Scientist: The target is an HNH/ENDO VII family nuclease from Lachnospiraceae.

Target sequence: MCLAYQSGTSSELKVIGTYDNNNYFTRAVEFNAGSEGTGFTYKVYQRNDIDWNIVRTTGAKKGRGLTNAQAAEKYGLAPILNDGYVATLHHSQQRSVGPLFEASTRYHNISNAKKGPLHPYKGQLNPFNPMDSNTRGLFQKVDSIEYWKARGRDAMKGVQ

Starting binder: QEEENERLFDMIMMTFIRFIESGLSDFDSFLAMFTKEELEALRKGGYTREDLKKLFDDFMNPQ

In silico complex, binder last:
Amino acid sequence: MCLAYQSGTSSELKVIGTYDNNNYFTRAVEFNAGSEGTGFTYKVYQRNDIDWNIVRTTGAKKGRGLTNAQAAEKYGLAPILNDGYVATLHHSQQRSVGPLFEASTRYHNISNAKKGPLHPYKGQLNPFNPMDSNTRGLFQKVDSIEYWKARGRDAMKGVQ
Amino acid sequence: QEEENERLFDMIMMTFIRFIESGLSDFDSFLAMFTKEELEALRKGGYTREDLKKLFDDFMNPQ
Repeated sequence: MCLAYQSGTSSELKVIGTYDNNNYFTRAVEFNAGSEGTGFTYKVYQRNDIDWNIVRTTGAKKGRGLTNAQAAEKYGLAPILNDGYVATLHHSQQRSVGPLFEASTRYHNISNAKKGPLHPYKGQLNPFNPMDSNTRGLFQKVDSIEYWKARGRDAMKGVQ
Repeated sequence: QEEENERLFDMIMMTFIRFIESGLSDFDSFLAMFTKEELEALRKGGYTREDLKKLFDDFMNPQ
């Protein structure tokens, strides 16, 4: 792969690691949403089990009738996973510089069943991430959207 | 409580991430990456060895 592949219209997700010892997280990428985003650079562990060709019937109305790849590429919508739940970028509680990983909201049920699912930090300040509410809002409005658009562009090219 | 559940989820997932970066692939090696204190916290949080094995198997070979 040559440097010309990294033009301003190609994938913004730079592969920085690959892993052969499992079938869940097989790739890590580096991502920055650009000047309109938070400015943070993220390491993201990517799932290997996303079906990018599934046609969406749930989630955001504008994505219904599109494939996961199309909805991500066009609108920055996170894919609907094989368990029927929407993916999310989970921010590690280990500090603001910790990695993100692609998680299913279903896997938030790994705690005691009576306690319900472990929840991501939706609209609340993560106590292990020092982003204030404005910065977290910007992450949700820009960084996450741009991430899934880039992921969708890769998926349209056949990247898993 | 809810804060502890969030810590346990993050602990499991970050330990799995460290595990895959180490190049290991077996369940016993995964369990060995937790400290004694972390395993006790998981036990108090309702995670049995069997629960962890099921999660591990799902991660290694997702459906």

Colleague: All structures and outcomes here are inferred from computed models, not measured.

Scientist: The first round is Glu21Asp, in the binder's first helix. What does the glutamate touch?

Colleague: It hydrogen-bonds to the target's Tyr19 and Tyr45 and forms a salt bridge with Lys43. The swap is predicted to be deleterious. The binder shifts, and aspartate meets the target's Tyr24 and Arg47 instead, near the like-charged Asp83. It is probably too short to reach the original partners.

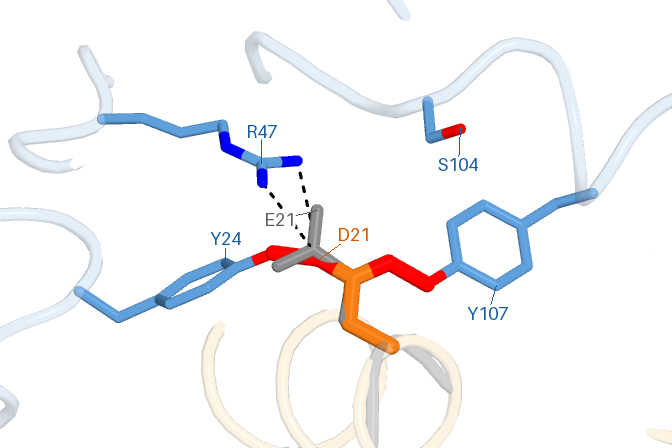
Glu21Asp near target Tyr24 and Arg47, with the old binder overlaid on the new pose (old side chain gray, new orange, target blue). The close-ups each come from a single predicted structure, whose polar contacts are dashed; a bond that most other predictions lack is treated as absent in the text.

Scientist: What about Ser25Arg, in the loop after that helix?

Colleague: Serine only grazes the target's Asn21. Arginine brings a large predicted loss, and the binder cannot be placed reliably. That faint contact doesn't explain why.

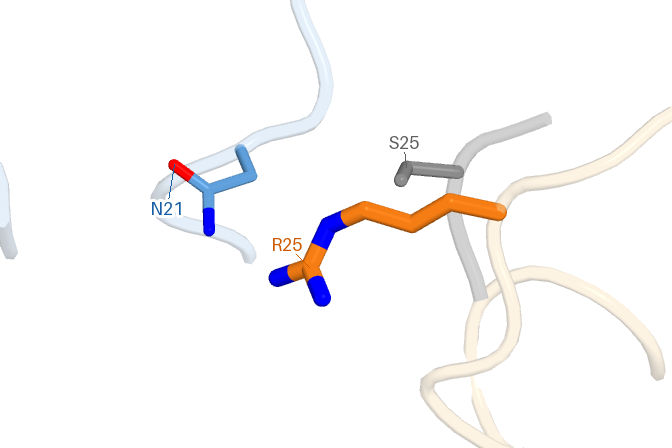
Ser25Arg beside target Asn21.

Scientist: And Phe59Leu, in the fourth helix?

Colleague: Phenylalanine rests against the target's Tyr24, and their backbones share a hydrogen bond. The swap is predicted to be beneficial and enters the baseline. Leucine keeps the packing, though the hydrogen bond is absent in this model. A smaller hydrophobic group may fit more easily.

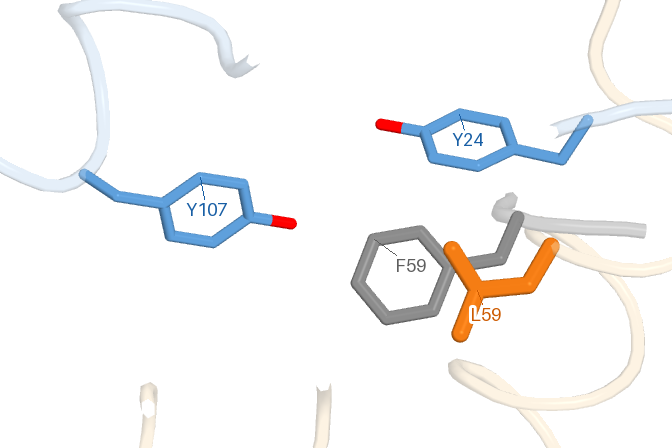
Phe59Leu with target Tyr24 and Tyr107.

Scientist: How do the loop swaps Leu24Ile and Asn61Gln fare together?

Colleague: Leu24's backbone hydrogen-bonds to the target's Asn21, and Asn61 bonds to its Asn23. The pair is expected to hurt badly. Isoleucine keeps the backbone bond, but glutamine only brushes Asn23, and the shifted binder's Pro62 leaves the target's Tyr24 and Asp49. The longer amide may misalign the tail, though either swap could be responsible.

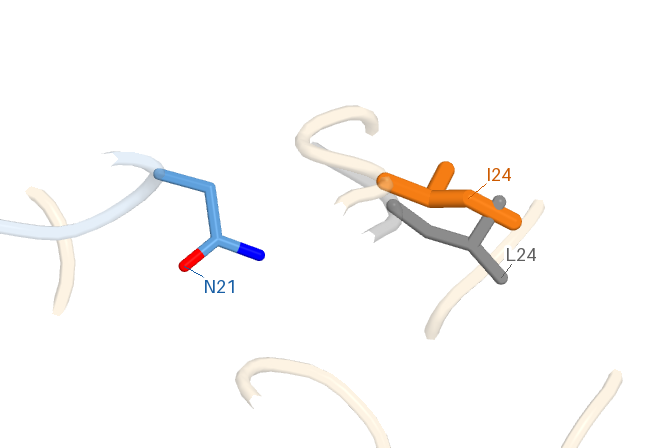
Leu24Ile beside target Asn21.

Scientist: What does Gln63Thr do at the binder's tip?

Colleague: Glutamine hardly reaches the target's Asn82. The swap is predicted to be neutral, so the baseline stays. Threonine makes no lasting contact, suggesting this position contributes little.

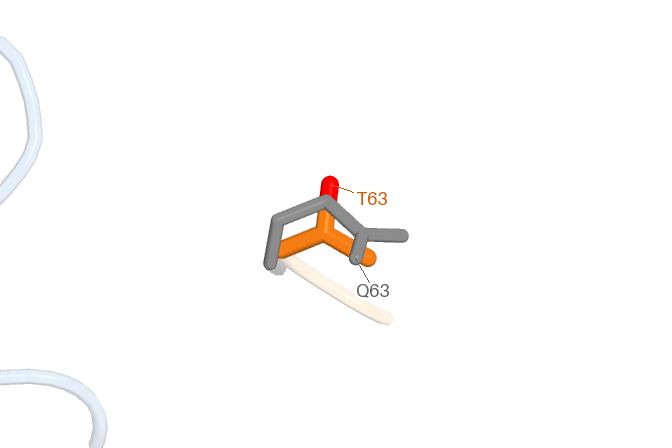
Gln63Thr, with no target residue close enough to draw.

Scientist: Back in the first helix, what about Met13Ile with Phe19Ser?

Colleague: Met13 lies against the target's Phe25 and Phe101, while Phe19 skims its Asn21. This is expected to be a much weaker binder. Isoleucine retains only Phe101, serine has no steady partner, and the binder shifts, pulling its Phe9 off the target's His90 and Phe101. Branched isoleucine may lack methionine's reach, but the two effects can't be separated.

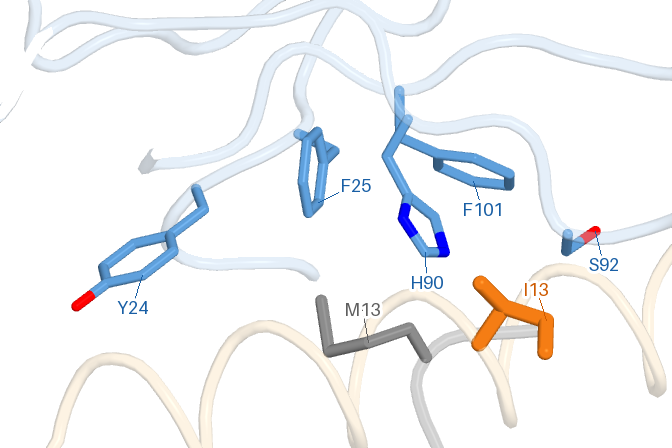
Met13Ile with target Tyr24, Phe25, His90, Ser92 and Phe101.

Scientist: And Phe19Leu alone?

Colleague: Again the ring has just that light contact with the target's Asn21. The swap is predicted to be very damaging. Leucine makes no stable contact, and the shifted binder's Ile20 loses the target's Tyr19. Phe19 may support the binder's own fold, so its removal could have mattered in the previous round too.

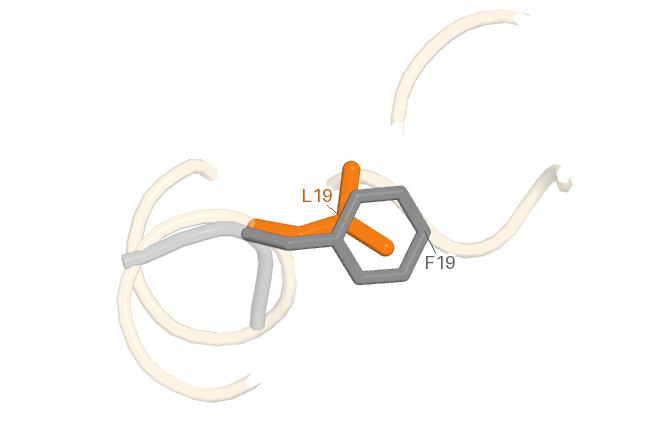
Phe19Leu, with the old binder overlaid on the new pose and no target residue within drawing range.

Scientist: What happens with Met13Tyr?

Colleague: It replaces the flexible chain lying against the target's Phe25 and Phe101, and the result is a large predicted loss. In a different pose, tyrosine hydrogen-bonds to the target's His90 and touches Ser92 and Phe101, but leaves Phe25. A rigid ring probably cannot settle where methionine does.

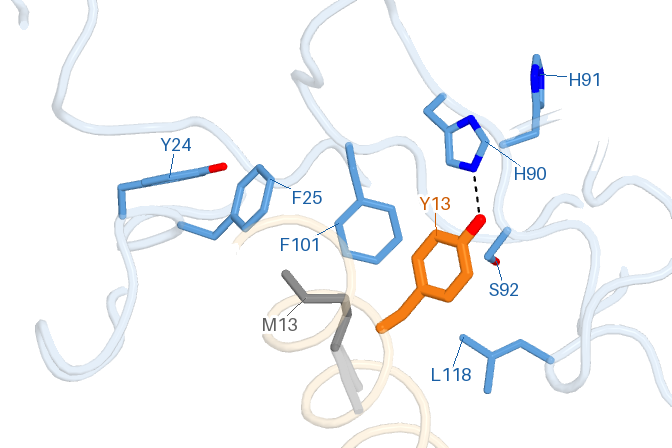
Met13Tyr with target Phe25, His90, Ser92 and Phe101.

Scientist: How about Ile17Glu with Leu24Tyr?

Colleague: Ile17 nestles among the target's Phe25, Tyr45 and Phe101, and Leu24 makes the backbone bond to its Asn21. Together the swaps are predicted to be strongly deleterious, leaving no dependable pose. Burying a charge among aromatic rings is a plausible cause, though the tyrosine may contribute.

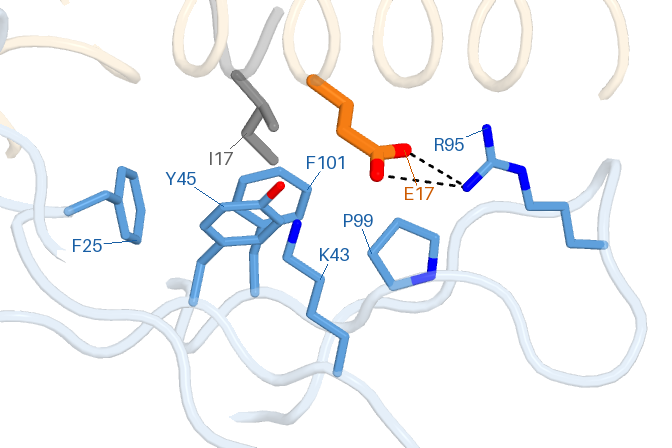
Ile17Glu with target Phe25, Lys43, Tyr45 and Phe101.

Scientist: Phe9Tyr and Phe19Tyr each add a hydroxyl. What follows?

Colleague: In the baseline, Phe9 contacts the target's His90, Phe101 and Tyr107, while Phe19 grazes its Asn21. The combination is expected to hurt greatly. The binder docks differently, with Tyr9 against the target's Gln94 and Tyr19 lacking a steady partner. Either hydroxyl might be unwelcome in nonpolar surroundings.

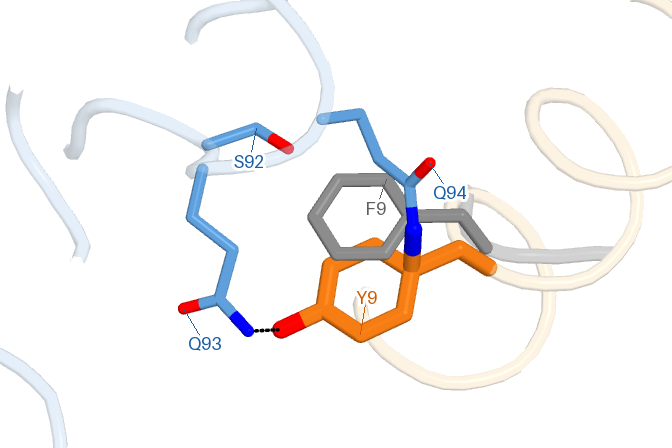
Phe9Tyr near target Ser92, Gln93 and Gln94, with the old binder overlaid on the new pose.

Scientist: And Glu6Gln, early in the same helix?

Colleague: The baseline's glutamate touches and hydrogen-bonds to the target's Ser111. The predicted loss is large. The binder adopts another pose, where glutamine just brushes the target's Arg95 and Pro99. The contacts don't explain so big a response to so modest a swap.

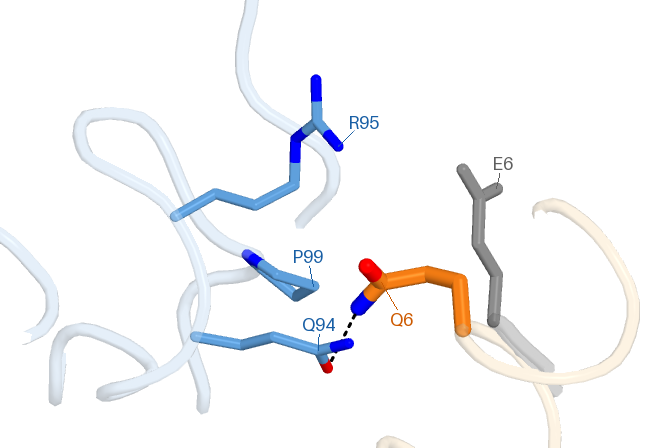
Glu6Gln near target Gln94, Arg95 and Pro99, with the old binder overlaid on the new pose.

Scientist: What about Ile20Asp?

Colleague: Isoleucine sits against the target's Tyr19, Asn22 and Phe25, with its backbone bonded to Asn21. Aspartate is predicted to be highly damaging, and no trustworthy pose emerges. A short, charged group is likely a poor cover for those rings.

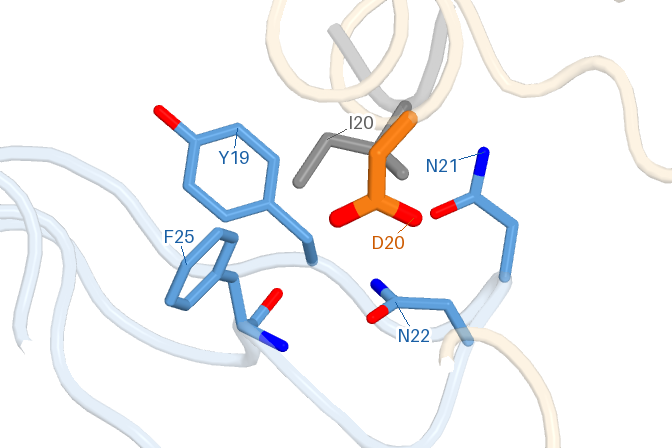
Ile20Asp laid onto the earlier pose, with target Tyr19, Asn21, Asn22 and Phe25.

Scientist: Next is Glu21Arg, with Leu55Phe in the fourth helix.

Colleague: Glu21 holds the target's Tyr19, Tyr45 and Lys43, whereas Leu55 has no consistent target contact. This is expected to be a far weaker binder, and its placement is uncertain. Arginine would put positive charge beside Lys43, though the bulkier Phe55 could also disturb the fold.

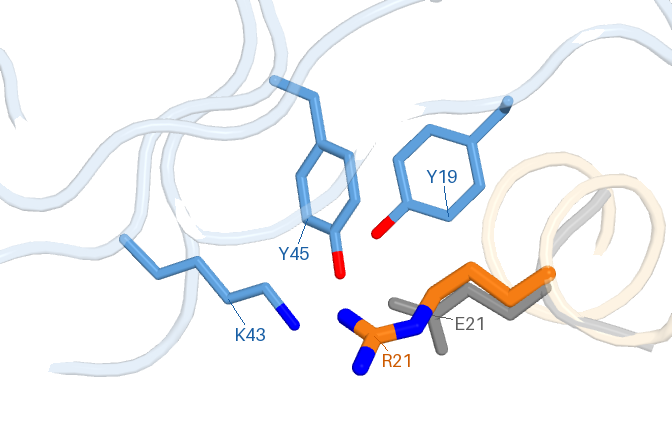
Glu21Arg laid onto the earlier pose, with target Tyr19, Lys43 and Tyr45.

Scientist: How does Glu3Ala fare, near the start of the first helix?

Colleague: Glutamate leans on the target's Phe128. Trimming it is predicted to be strongly deleterious. Alanine keeps no steady contact, and the binder docks differently. The longer chain may help position this end, but one lost contact hardly accounts for the effect.

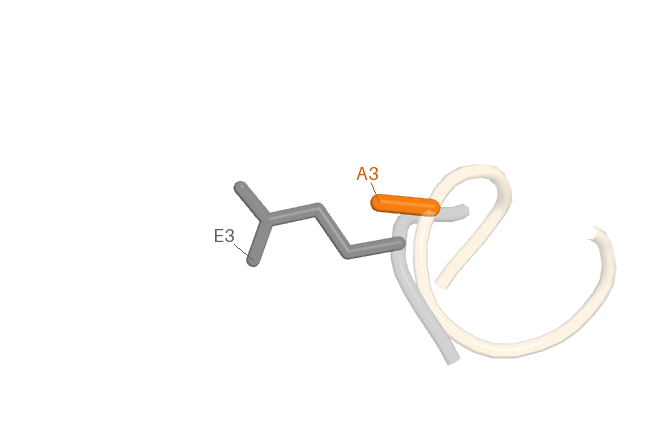
Glu3Ala, with the old binder overlaid on the new pose and no target residue near enough to draw.

Scientist: And Met13Trp with Glu21Ile?

Colleague: Met13 contacts the target's Phe25 and Phe101, and Glu21 bonds to its Tyr19, Tyr45 and Lys43. The pair gives a large predicted loss, with no reliable placement. Tryptophan may crowd its site, and isoleucine cannot make glutamate's polar bonds, so either could suffice.

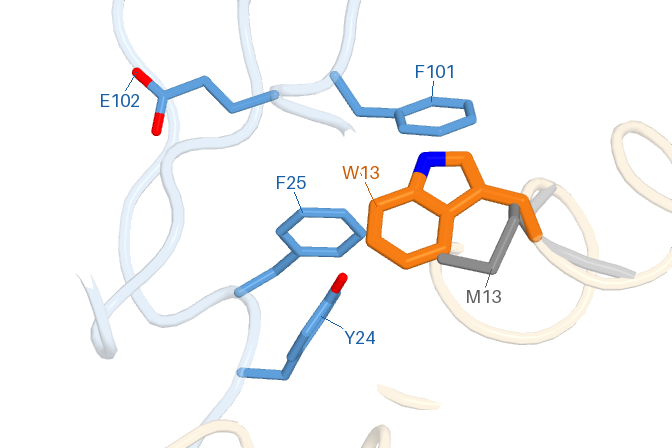
Met13Trp laid onto the earlier pose, with target Tyr24, Phe25 and Phe101.

Scientist: What does Asp10His do?

Colleague: Aspartate hydrogen-bonds to the target's His90 and the backbone of Gln93, and also touches Ser92. The swap is expected to hurt. Histidine rests against the target's Gln93 and Phe128 without those bonds. The binder's Met14 also loses the target's Pro99 and Phe101, and Glu21 loses its bond to Tyr19. The compact carboxylate probably helps keep the helix aligned.

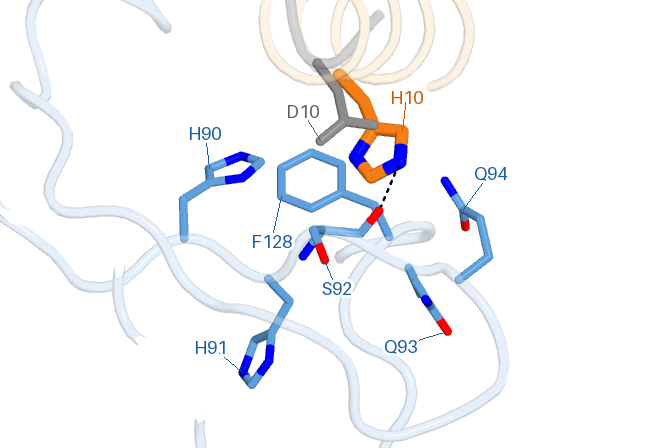
Asp10His with target His90, Ser92, Gln93 and Phe128.

Scientist: What about Glu6Phe with Met14Tyr?

Colleague: Glu6 bonds to the target's Ser111, and Met14 lies against its Ser92, Pro99 and Phe101. The pair is predicted to be advantageous and joins the baseline. The pose shifts, with Phe6 meeting the target's Tyr107, His108 and Phe128, and Tyr14 its Gln93 and Pro99. The binder's Phe9 gains the target's Ala103, and Asp10 adds a bond to Gln93. Ring packing may more than replace the lost Ser111 bond, but neither swap can be credited alone.

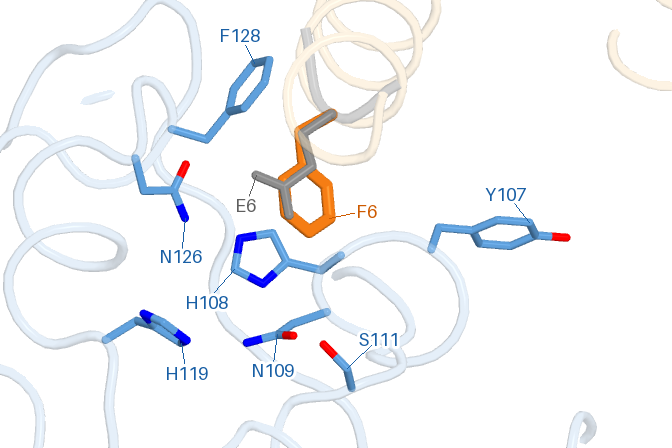
Glu6Phe with target Tyr107, His108, Ser111 and Phe128.

Scientist: Which design is best overall?

Colleague: The one carrying Glu6Phe, Met14Tyr and Phe59Leu. It is expected to be a much stronger binder than the start, with a confidently modelled interface.

Final binder: QEEENFRLFDMIMYTFIRFIESGLSDFDSFLAMFTKEELEALRKGGYTREDLKKLFDDLMNPQ

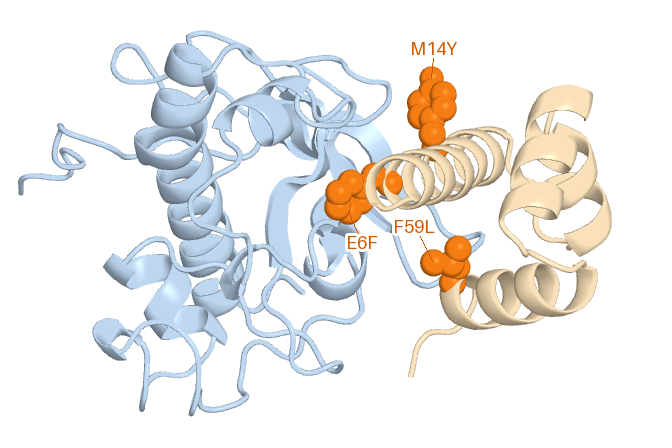
The final complex, with the target pale blue, the binder pale orange and the changed side chains as orange spheres.

Scientist: So what does this target want from a binder?

Colleague: The predictions favor a helix with a hydrophobic face. The binder's Phe9, Met13, Phe16, Ile17 and Ile20 cover a patch centred on the target's Phe25 and Phe101, with flexible methionine preferred at 13. Two acids flank that core: compact Asp10 for the target's His90, Ser92 and Gln93, and longer Glu21 for its Tyr19, Tyr45 and Lys43. Aromatic rings at binder positions 6 and 14 are favored as a pair. Leucine suits 59, against the target's Tyr24, while the binder's Met60, Asn61 and Pro62 hold the loop around the target's Asn23.

The models argue against charge in the hydrophobic patch, rings at 13, and shortening or replacing those two acids, though some of that evidence comes from paired swaps. They also favor keeping the binder's Glu3, Phe19 and Ser25, despite how little these touch the target.